The starting design is an 84-residue minibinder with three helices and a C-terminal tail, set against a cupin type-2 domain-containing protein from Pseudomonadota.

Target sequence: MSNTPPELLKAADIEAMEAVRSVHVLNANAVRLKKPLSEKTGITQFGFLIVTLMPGHESSECHRHLYEEECVYILSGYGEATLGERAYPVGPGDFLGFARRGPAHVLKNTGDVPLVFITAGQRLEHDVCEYPRVGKRLFVAGEMEGYVDWEEGPREMLGD

Starting design: SFQARVLIKKAKRMIDILKKQEKTPQSEKSEKEIRRLLKELQELRKENPGDDDDLLTDDEKEELERLLKKVRKIRYLFGDPRRI

The two are predicted to dock like this:
């Protein structure tokens, strides 16, 4: 109940928290059940979430950041981490560090039980995200953002 | 300074993203909230129809910042493509 300070989420509160279901805009198979602990406690400059992927689901569209860094720590379940052109099995206790300009990455639950992990990542004012499987770059400048296709064709500026 | 025109475009994009989510109480509540915020942003722009954001009163600037925080929260939960 309300006797805990706003900075503290007890394990029971986290367990009872209703997860937010979201589908990634670039990948319909990226269905995430998110418990956004950082937001619930007022953190704004980075994210820290518990995420669940049901069997067959992915964490995002495969991507890399030119500026932001993020990481994953797996709590339970099994899956595959794509890093560039290769996939590696992952399971409980494994850690993935996604340094900026590193290989494009995505997790997939390849098992038959939920894949549950902590993810943390920066919330920078500026970033460029590359999505090699769909041929797009996302440019972000503060609250303005826009996608640019890698090949010639119509281009949209940030905030068009 | 942030412009209401940019927020209006962002809010419309969020409505499109939320319409593609599987309907849950959370996504329906968020869609209603974004639609309400979009109307508030459009009203703010009608009261200041020029492109000069420097003419906003202090109260209007605070309202714009409040609306930005709400749009940002919903985007991070549902439609932020940069995460994970």

On helix 1, the binder's Val6, Lys10 and Arg13 meet the target's Glu143, Met144 and Glu145. Ile17, Gln21, Glu22 and Gln26 follow the target segment from Glu18 to Val25. Helix 3 pairs Arg72 and Arg75 with target glutamates and rests Leu77 and Phe78 on the target's Val20. In the tail, Arg82 and Arg83 both pair with the target's Glu68, while Ile84 lies against its Ser59, Phe117 and Thr119.

All structures here are computer models, and the effects on binding are predicted from them rather than measured. Each step makes one replacement in the template, the best design up to that point.

The first step, Q3M, lowers predicted affinity. Gln3, on helix 1 of the binder, has no lasting contact with the target, yet the methionine variant cannot be placed with confidence. The contacts offer no explanation, and the starting design remains the template.

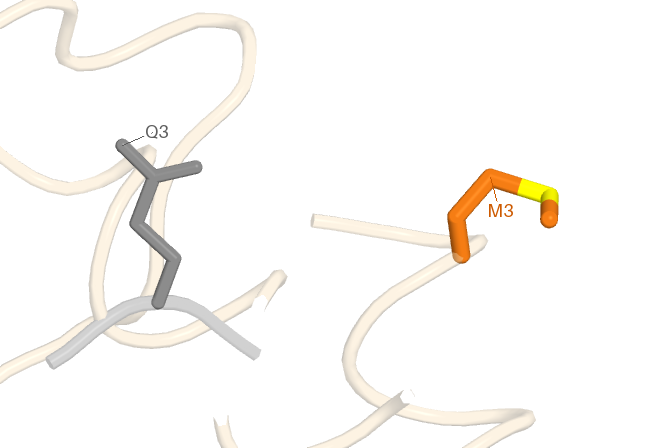
Q3M laid onto the template's pose, with the old side chain gray and the new one orange; target residues, blue in these close-ups, are too distant to appear. These views use one predicted model apiece and draw its polar contacts as dashes; a bond that most other predictions lack is treated as absent in the text.

For R83T, the computed effect on binding is unfavorable. The tail's Arg83 forms a salt bridge with the target's Glu68 and lies against its Arg123, despite their like charges. With threonine, no reliable binding mode emerges. A short, neutral side chain presumably cannot stand in for the arginine at Glu68.

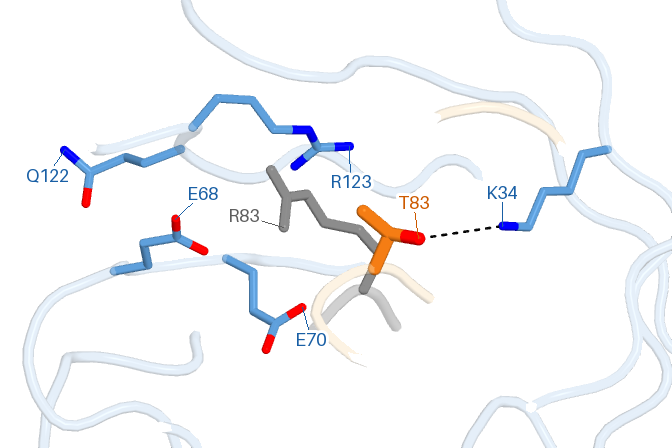
R83T among the target's Lys34, Glu68, Glu70, Gln122 and Arg123.

The models read K73Q as a large gain in affinity. Neither lysine nor glutamine at this helix 3 position touches the target consistently, so the contact changes lie elsewhere. The binder's Leu7 now meets the target's Glu143, Arg72 gains a salt bridge to Glu125, and the Leu77 backbone hydrogen-bonds to Ser22. The binder's Arg82 loses its backbone hydrogen bond to His65, and Arg83 no longer packs against Arg123. Removing a positive charge may let the helix settle differently, although no direct contact accounts for the gain. This variant becomes the template.

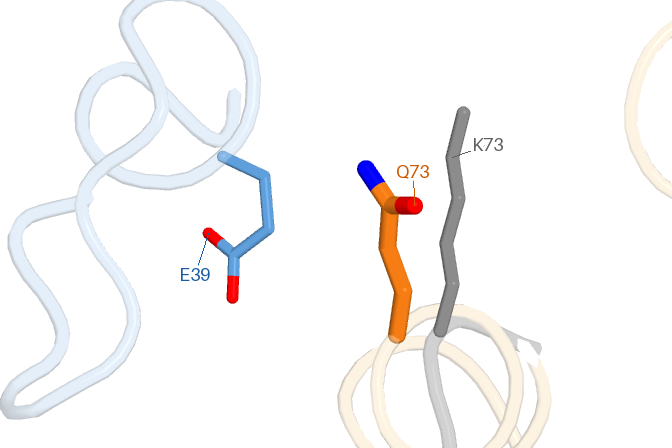
K73Q near the target's Glu39.

With R83A, predicted affinity goes down. In the new template, Arg83 pairs with the target's Glu68 and hydrogen-bonds to the Gln122 backbone, while its own backbone bonds to Arg32. Alanine only grazes the target's His24, Arg32 and Ser60. Together with the threonine result, this suggests that the arginine's reach and charge outweigh any repulsion from the target's Arg123.

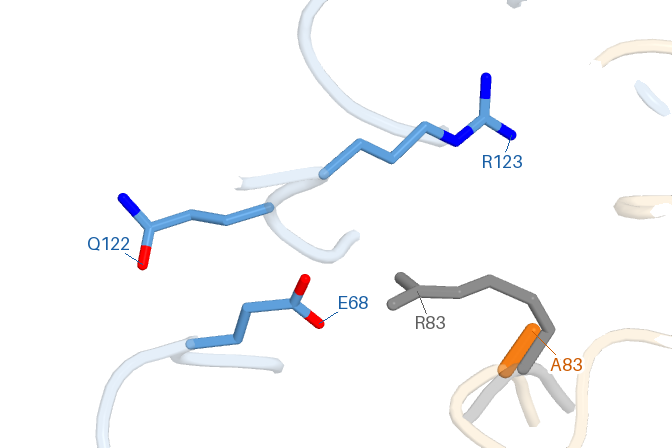
R83A beside the target's Glu68, Gln122 and Arg123.

R82Y is judged unfavorable for modelled binding. The binder's Arg82 lies along the target's His65, Cys129, Leu138 and Val140 and forms a salt bridge with Glu68. Tyrosine merely rests against Glu68, and the binder shifts, losing the contacts of its Lys10 with Glu143 and the bond from its Leu77 to Ser22. A rigid, neutral ring seems unable to supply both the packing and the charge.

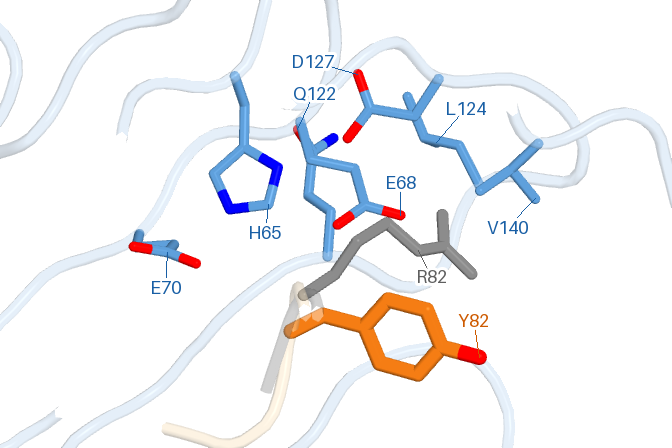
R82Y with target residues including His65, Glu68, Asp127 and Val140.

The prediction for I17K is a large loss of affinity. Ile17, on helix 1, makes a hydrophobic contact with the target's Val25, whereas the lysine variant has no dependable pose. A valine offers nothing to compensate a charged group, which probably makes lysine a poor neighbor.

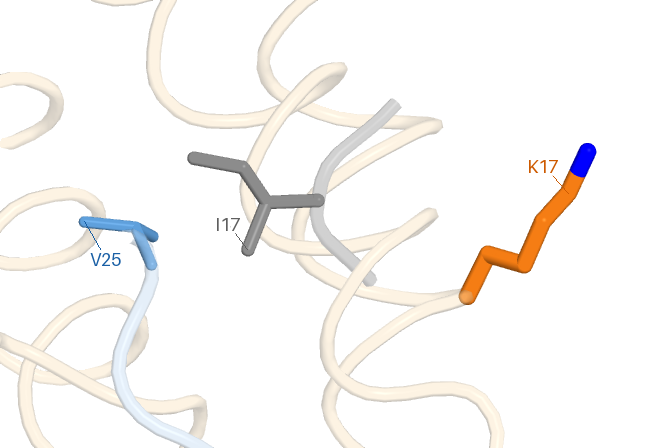
I17K laid onto the template's pose, next to the target's Val25.

R72Y brings computed affinity down. From helix 3, Arg72 forms salt bridges with the target's Glu125 and Glu143, and tyrosine offers only packing against Glu143. The binder's Gln3 gains a hydrogen bond to Glu143 and its Tyr76 meets Glu39 and Leu49, but Val6 leaves Met144 and Leu7 leaves Glu143. The new contacts apparently do not make up for losing a cation between acidic side chains.

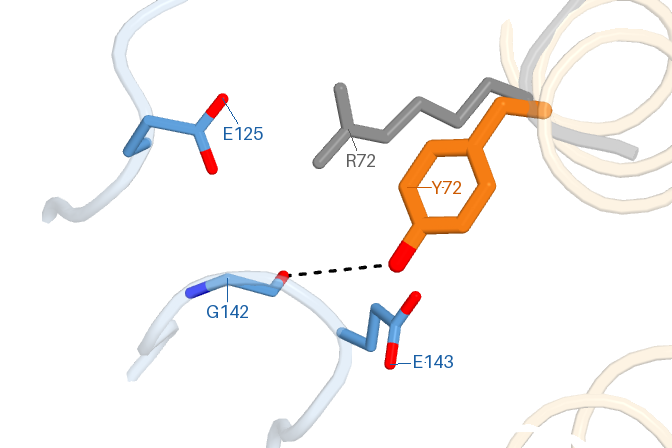
R72Y facing the target's Glu125, Gly142 and Glu143.

The call on F78M is strongly unfavorable for predicted binding. The binder's Phe78, on helix 3, covers the target's Val20 and Ser22, while methionine makes only a backbone hydrogen bond to Ser22. The tail regains contacts with the target's His65 and Arg123, but the binder's Lys10 loses its hold on Glu143 and Arg75 its salt bridge to Glu145. Hydrophobicity alone seems insufficient here, and the broad, flat ring may help to seat the whole binder.

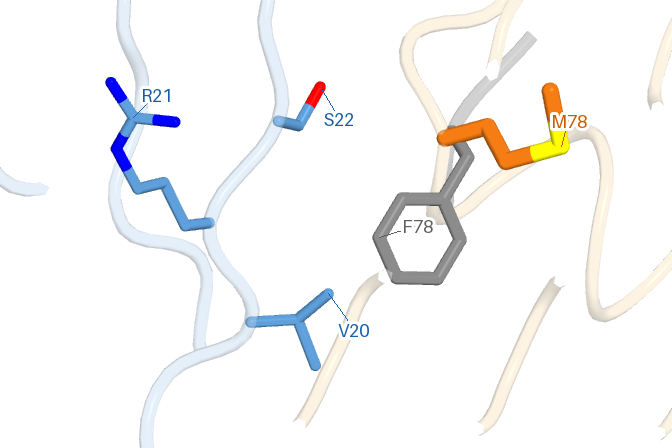
F78M against the target's Val20, Arg21 and Ser22.

R82K probably costs a great deal of affinity, according to the models. Lysine keeps the positive charge that Arg82 presents to the target's Glu68, yet the variant cannot be positioned reliably. Since tyrosine also fares poorly, the site appears to need arginine's combination of charge, length and a flat guanidinium group, which can pack as well as form hydrogen bonds.

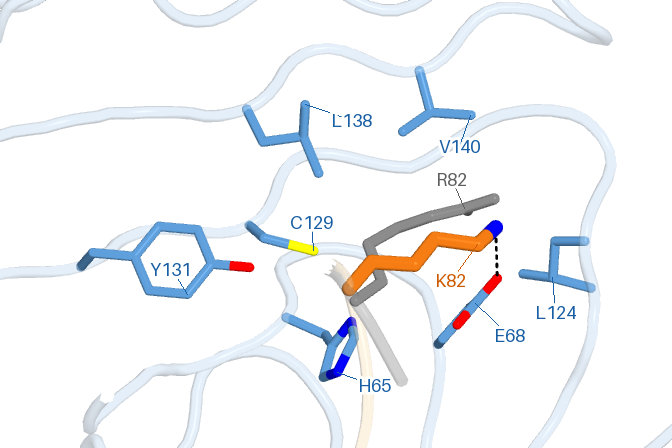
R82K among target residues including His65, Glu68, Cys129, Leu138 and Val140.

Under V6K, predicted affinity falls sharply. Val6, on helix 1, fits against the target's Glu143 and Met144, and with lysine the binder's placement becomes uncertain. Although the nearby glutamate might seem to invite a positive charge, the position more likely calls for compact, nonpolar packing.

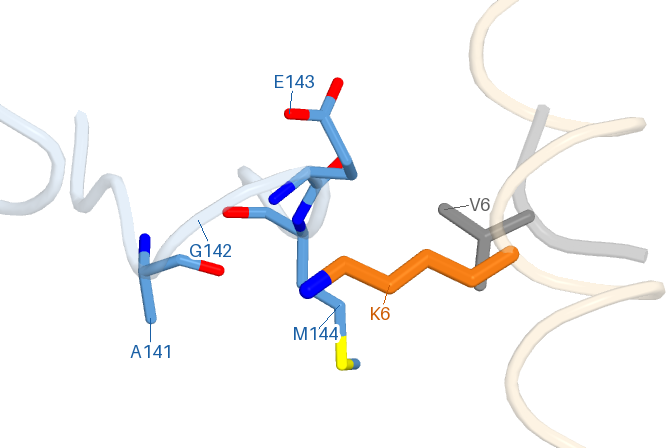
V6K laid onto the template's pose, beside the target's Ala141, Gly142, Glu143 and Met144.

E22I proves highly unfavorable in the binding calculations. Glu22, in the loop after helix 1, lies against the target's Arg21 and forms a salt bridge with it. The isoleucine variant yields no trustworthy arrangement, plausibly because a hydrocarbon side chain leaves that arginine without its partner.

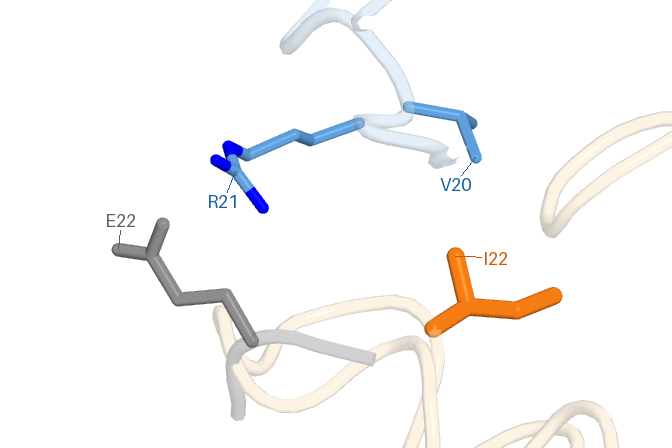
E22I laid onto the template's pose, near the target's Val20 and Arg21.

For Q26F, the expected result is a large drop in affinity. Gln26, on helix 2, packs against the target's Glu18 and Val20 and hydrogen-bonds to the Ala19 backbone. No convincing complex is obtained with phenylalanine, whose ring cannot make that bond and may be too bulky for the space.

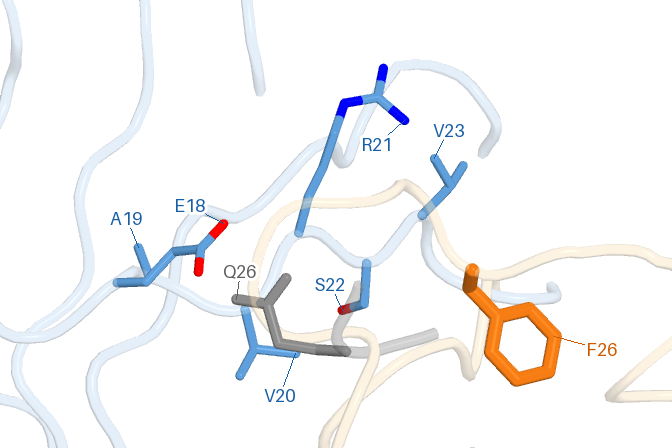
Q26F laid onto the template's pose, along the target segment from Glu18 to Val23.

Q21R sends modelled affinity steeply down. The binder's loop residue Gln21 rests on the target's Val23 and hydrogen-bonds to its backbone, but the arginine variant has no well-defined position on the target. An amide suits an exposed backbone edge, whereas arginine is longer and may bring its charge too near the target's Arg21.

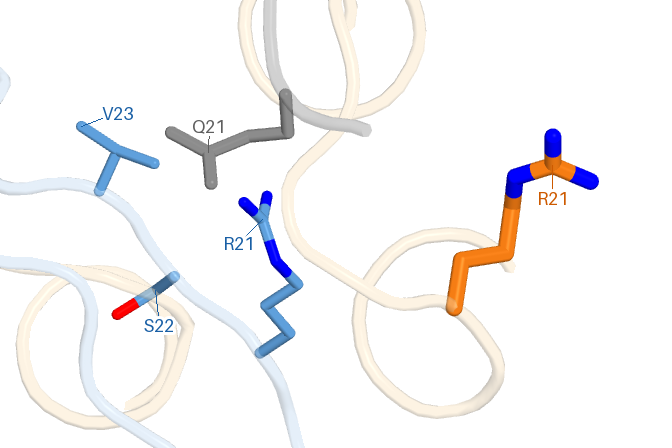
Q21R laid onto the template's pose, beside the target's Arg21, Ser22 and Val23.

The computed verdict on Q26R is strongly unfavorable. Arginine can donate hydrogen bonds and could in principle pair with the target's Glu18, yet the model finds no secure fit. As with phenylalanine, a larger side chain seems unable to reproduce the way Gln26 sits against the target's Ala19 backbone.

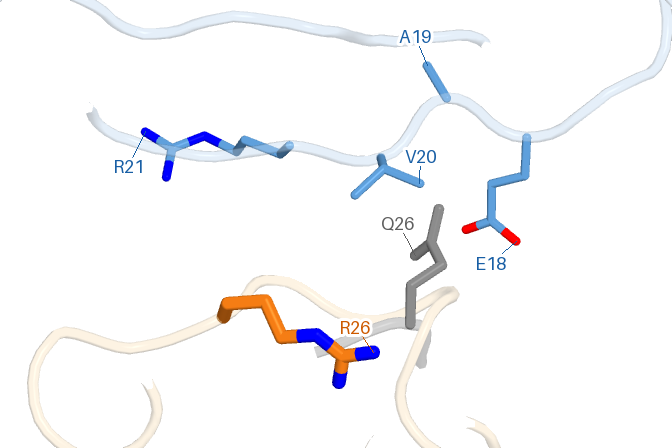
Q26R laid onto the template's pose, with the target's Glu18, Ala19, Val20 and Arg21.

R75H is forecast to raise affinity. Arg75, on helix 3, forms a salt bridge with the target's Glu145, which histidine hardly reaches. The binder's Tyr76 gains packing on Glu39, and its Arg83 is no longer close to the like-charged Arg123. On the other hand, the binder's Asp80 approaches the like-charged Glu145, and Lys10 loses its packing and backbone hydrogen bond at Glu143. These mixed changes do not clearly explain the gain, but they indicate that this salt bridge is dispensable. The variant, carrying K73Q/R75H, becomes the template.

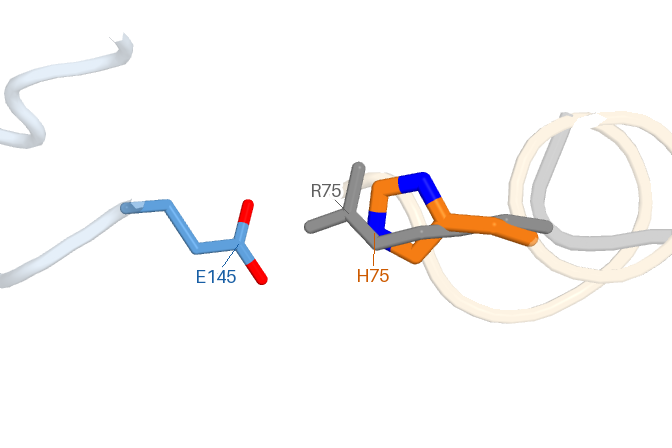
R75H next to the target's Glu145.

E60Q leaves predicted affinity about level. Neither side chain at this helix 3 position makes a persistent contact with the target, which is consistent with the charge mattering little. The template keeps Glu60.

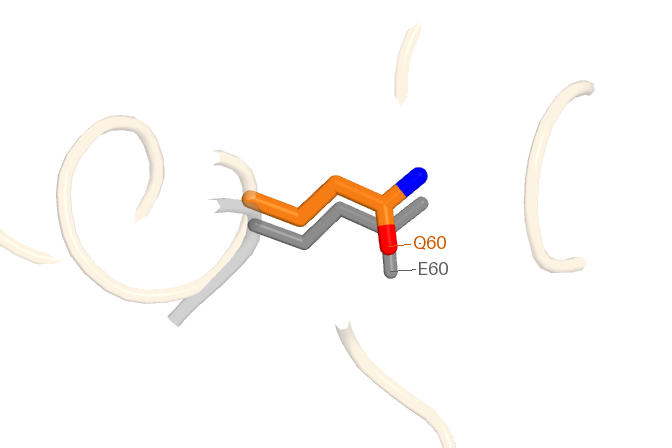
E60Q, with no target residue near enough to be drawn.

I84L comes out as neutral for computed binding. Like isoleucine, the terminal leucine packs against the target's Ser59, Phe117 and Thr119 and keeps a backbone hydrogen bond to Lys34, although it misses Val51. Elsewhere, the binder's Arg82 gains packing on Leu138, Arg83 is again near Arg123, and Tyr76 leaves Glu39. The pocket appears to accept either branched side chain, and Ile84 is retained.

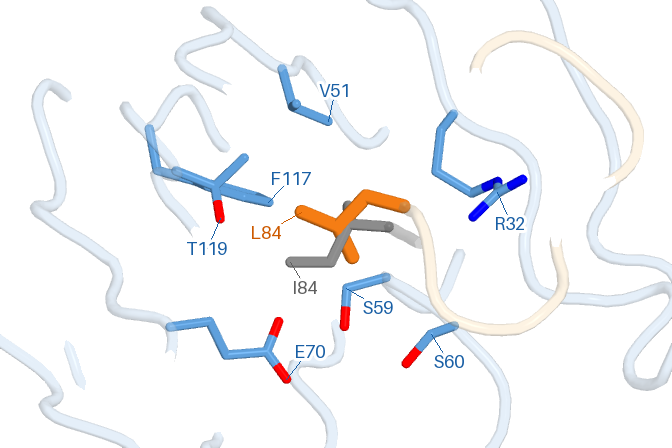
I84L among target residues including Val51, Ser59, Phe117 and Thr119.

The best design overall is therefore K73Q/R75H, which has a confidently modelled interface and is predicted to bind far better than the starting design.

Final design: SFQARVLIKKAKRMIDILKKQEKTPQSEKSEKEIRRLLKELQELRKENPGDDDDLLTDDEKEELERLLKKVRQIHYLFGDPRRI

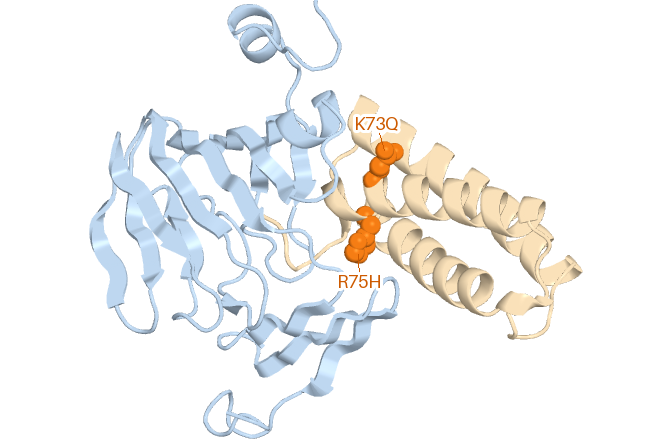
The whole final complex, with the target pale blue, the binder pale orange and the changed side chains, Gln73 and His75, as orange spheres.

The predictions favor a binder whose tail presents arginine at both 82 and 83 to the target's Glu68, followed by isoleucine or leucine against its Phe117 and Thr119. Along the target segment from Glu18 to Val25, they favor the binder's glutamines at 21 and 26 for backbone hydrogen bonds, Glu22 opposite the target's Arg21, and the nonpolar Ile17 and Phe78 over its valines. At the target's Glu143, they favor a compact, hydrophobic Val6 that also meets Met144, and an Arg72 that also reaches Glu125.

The changes to avoid, on this computed evidence, are lysine at the binder's nonpolar positions 6 and 17, larger residues in place of glutamines 21 and 26, and the loss of the charged side chains at 22, 72, 82 and 83. Even similar chemistry is disfavored in the case of lysine at 82 or methionine at 78, as is methionine at 3, for no evident reason. Positive charge is not wanted everywhere, however. Both predicted gains come from replacing a strongly basic residue on helix 3, with glutamine at 73 and histidine at 75, neither of which makes substantial contact with the target.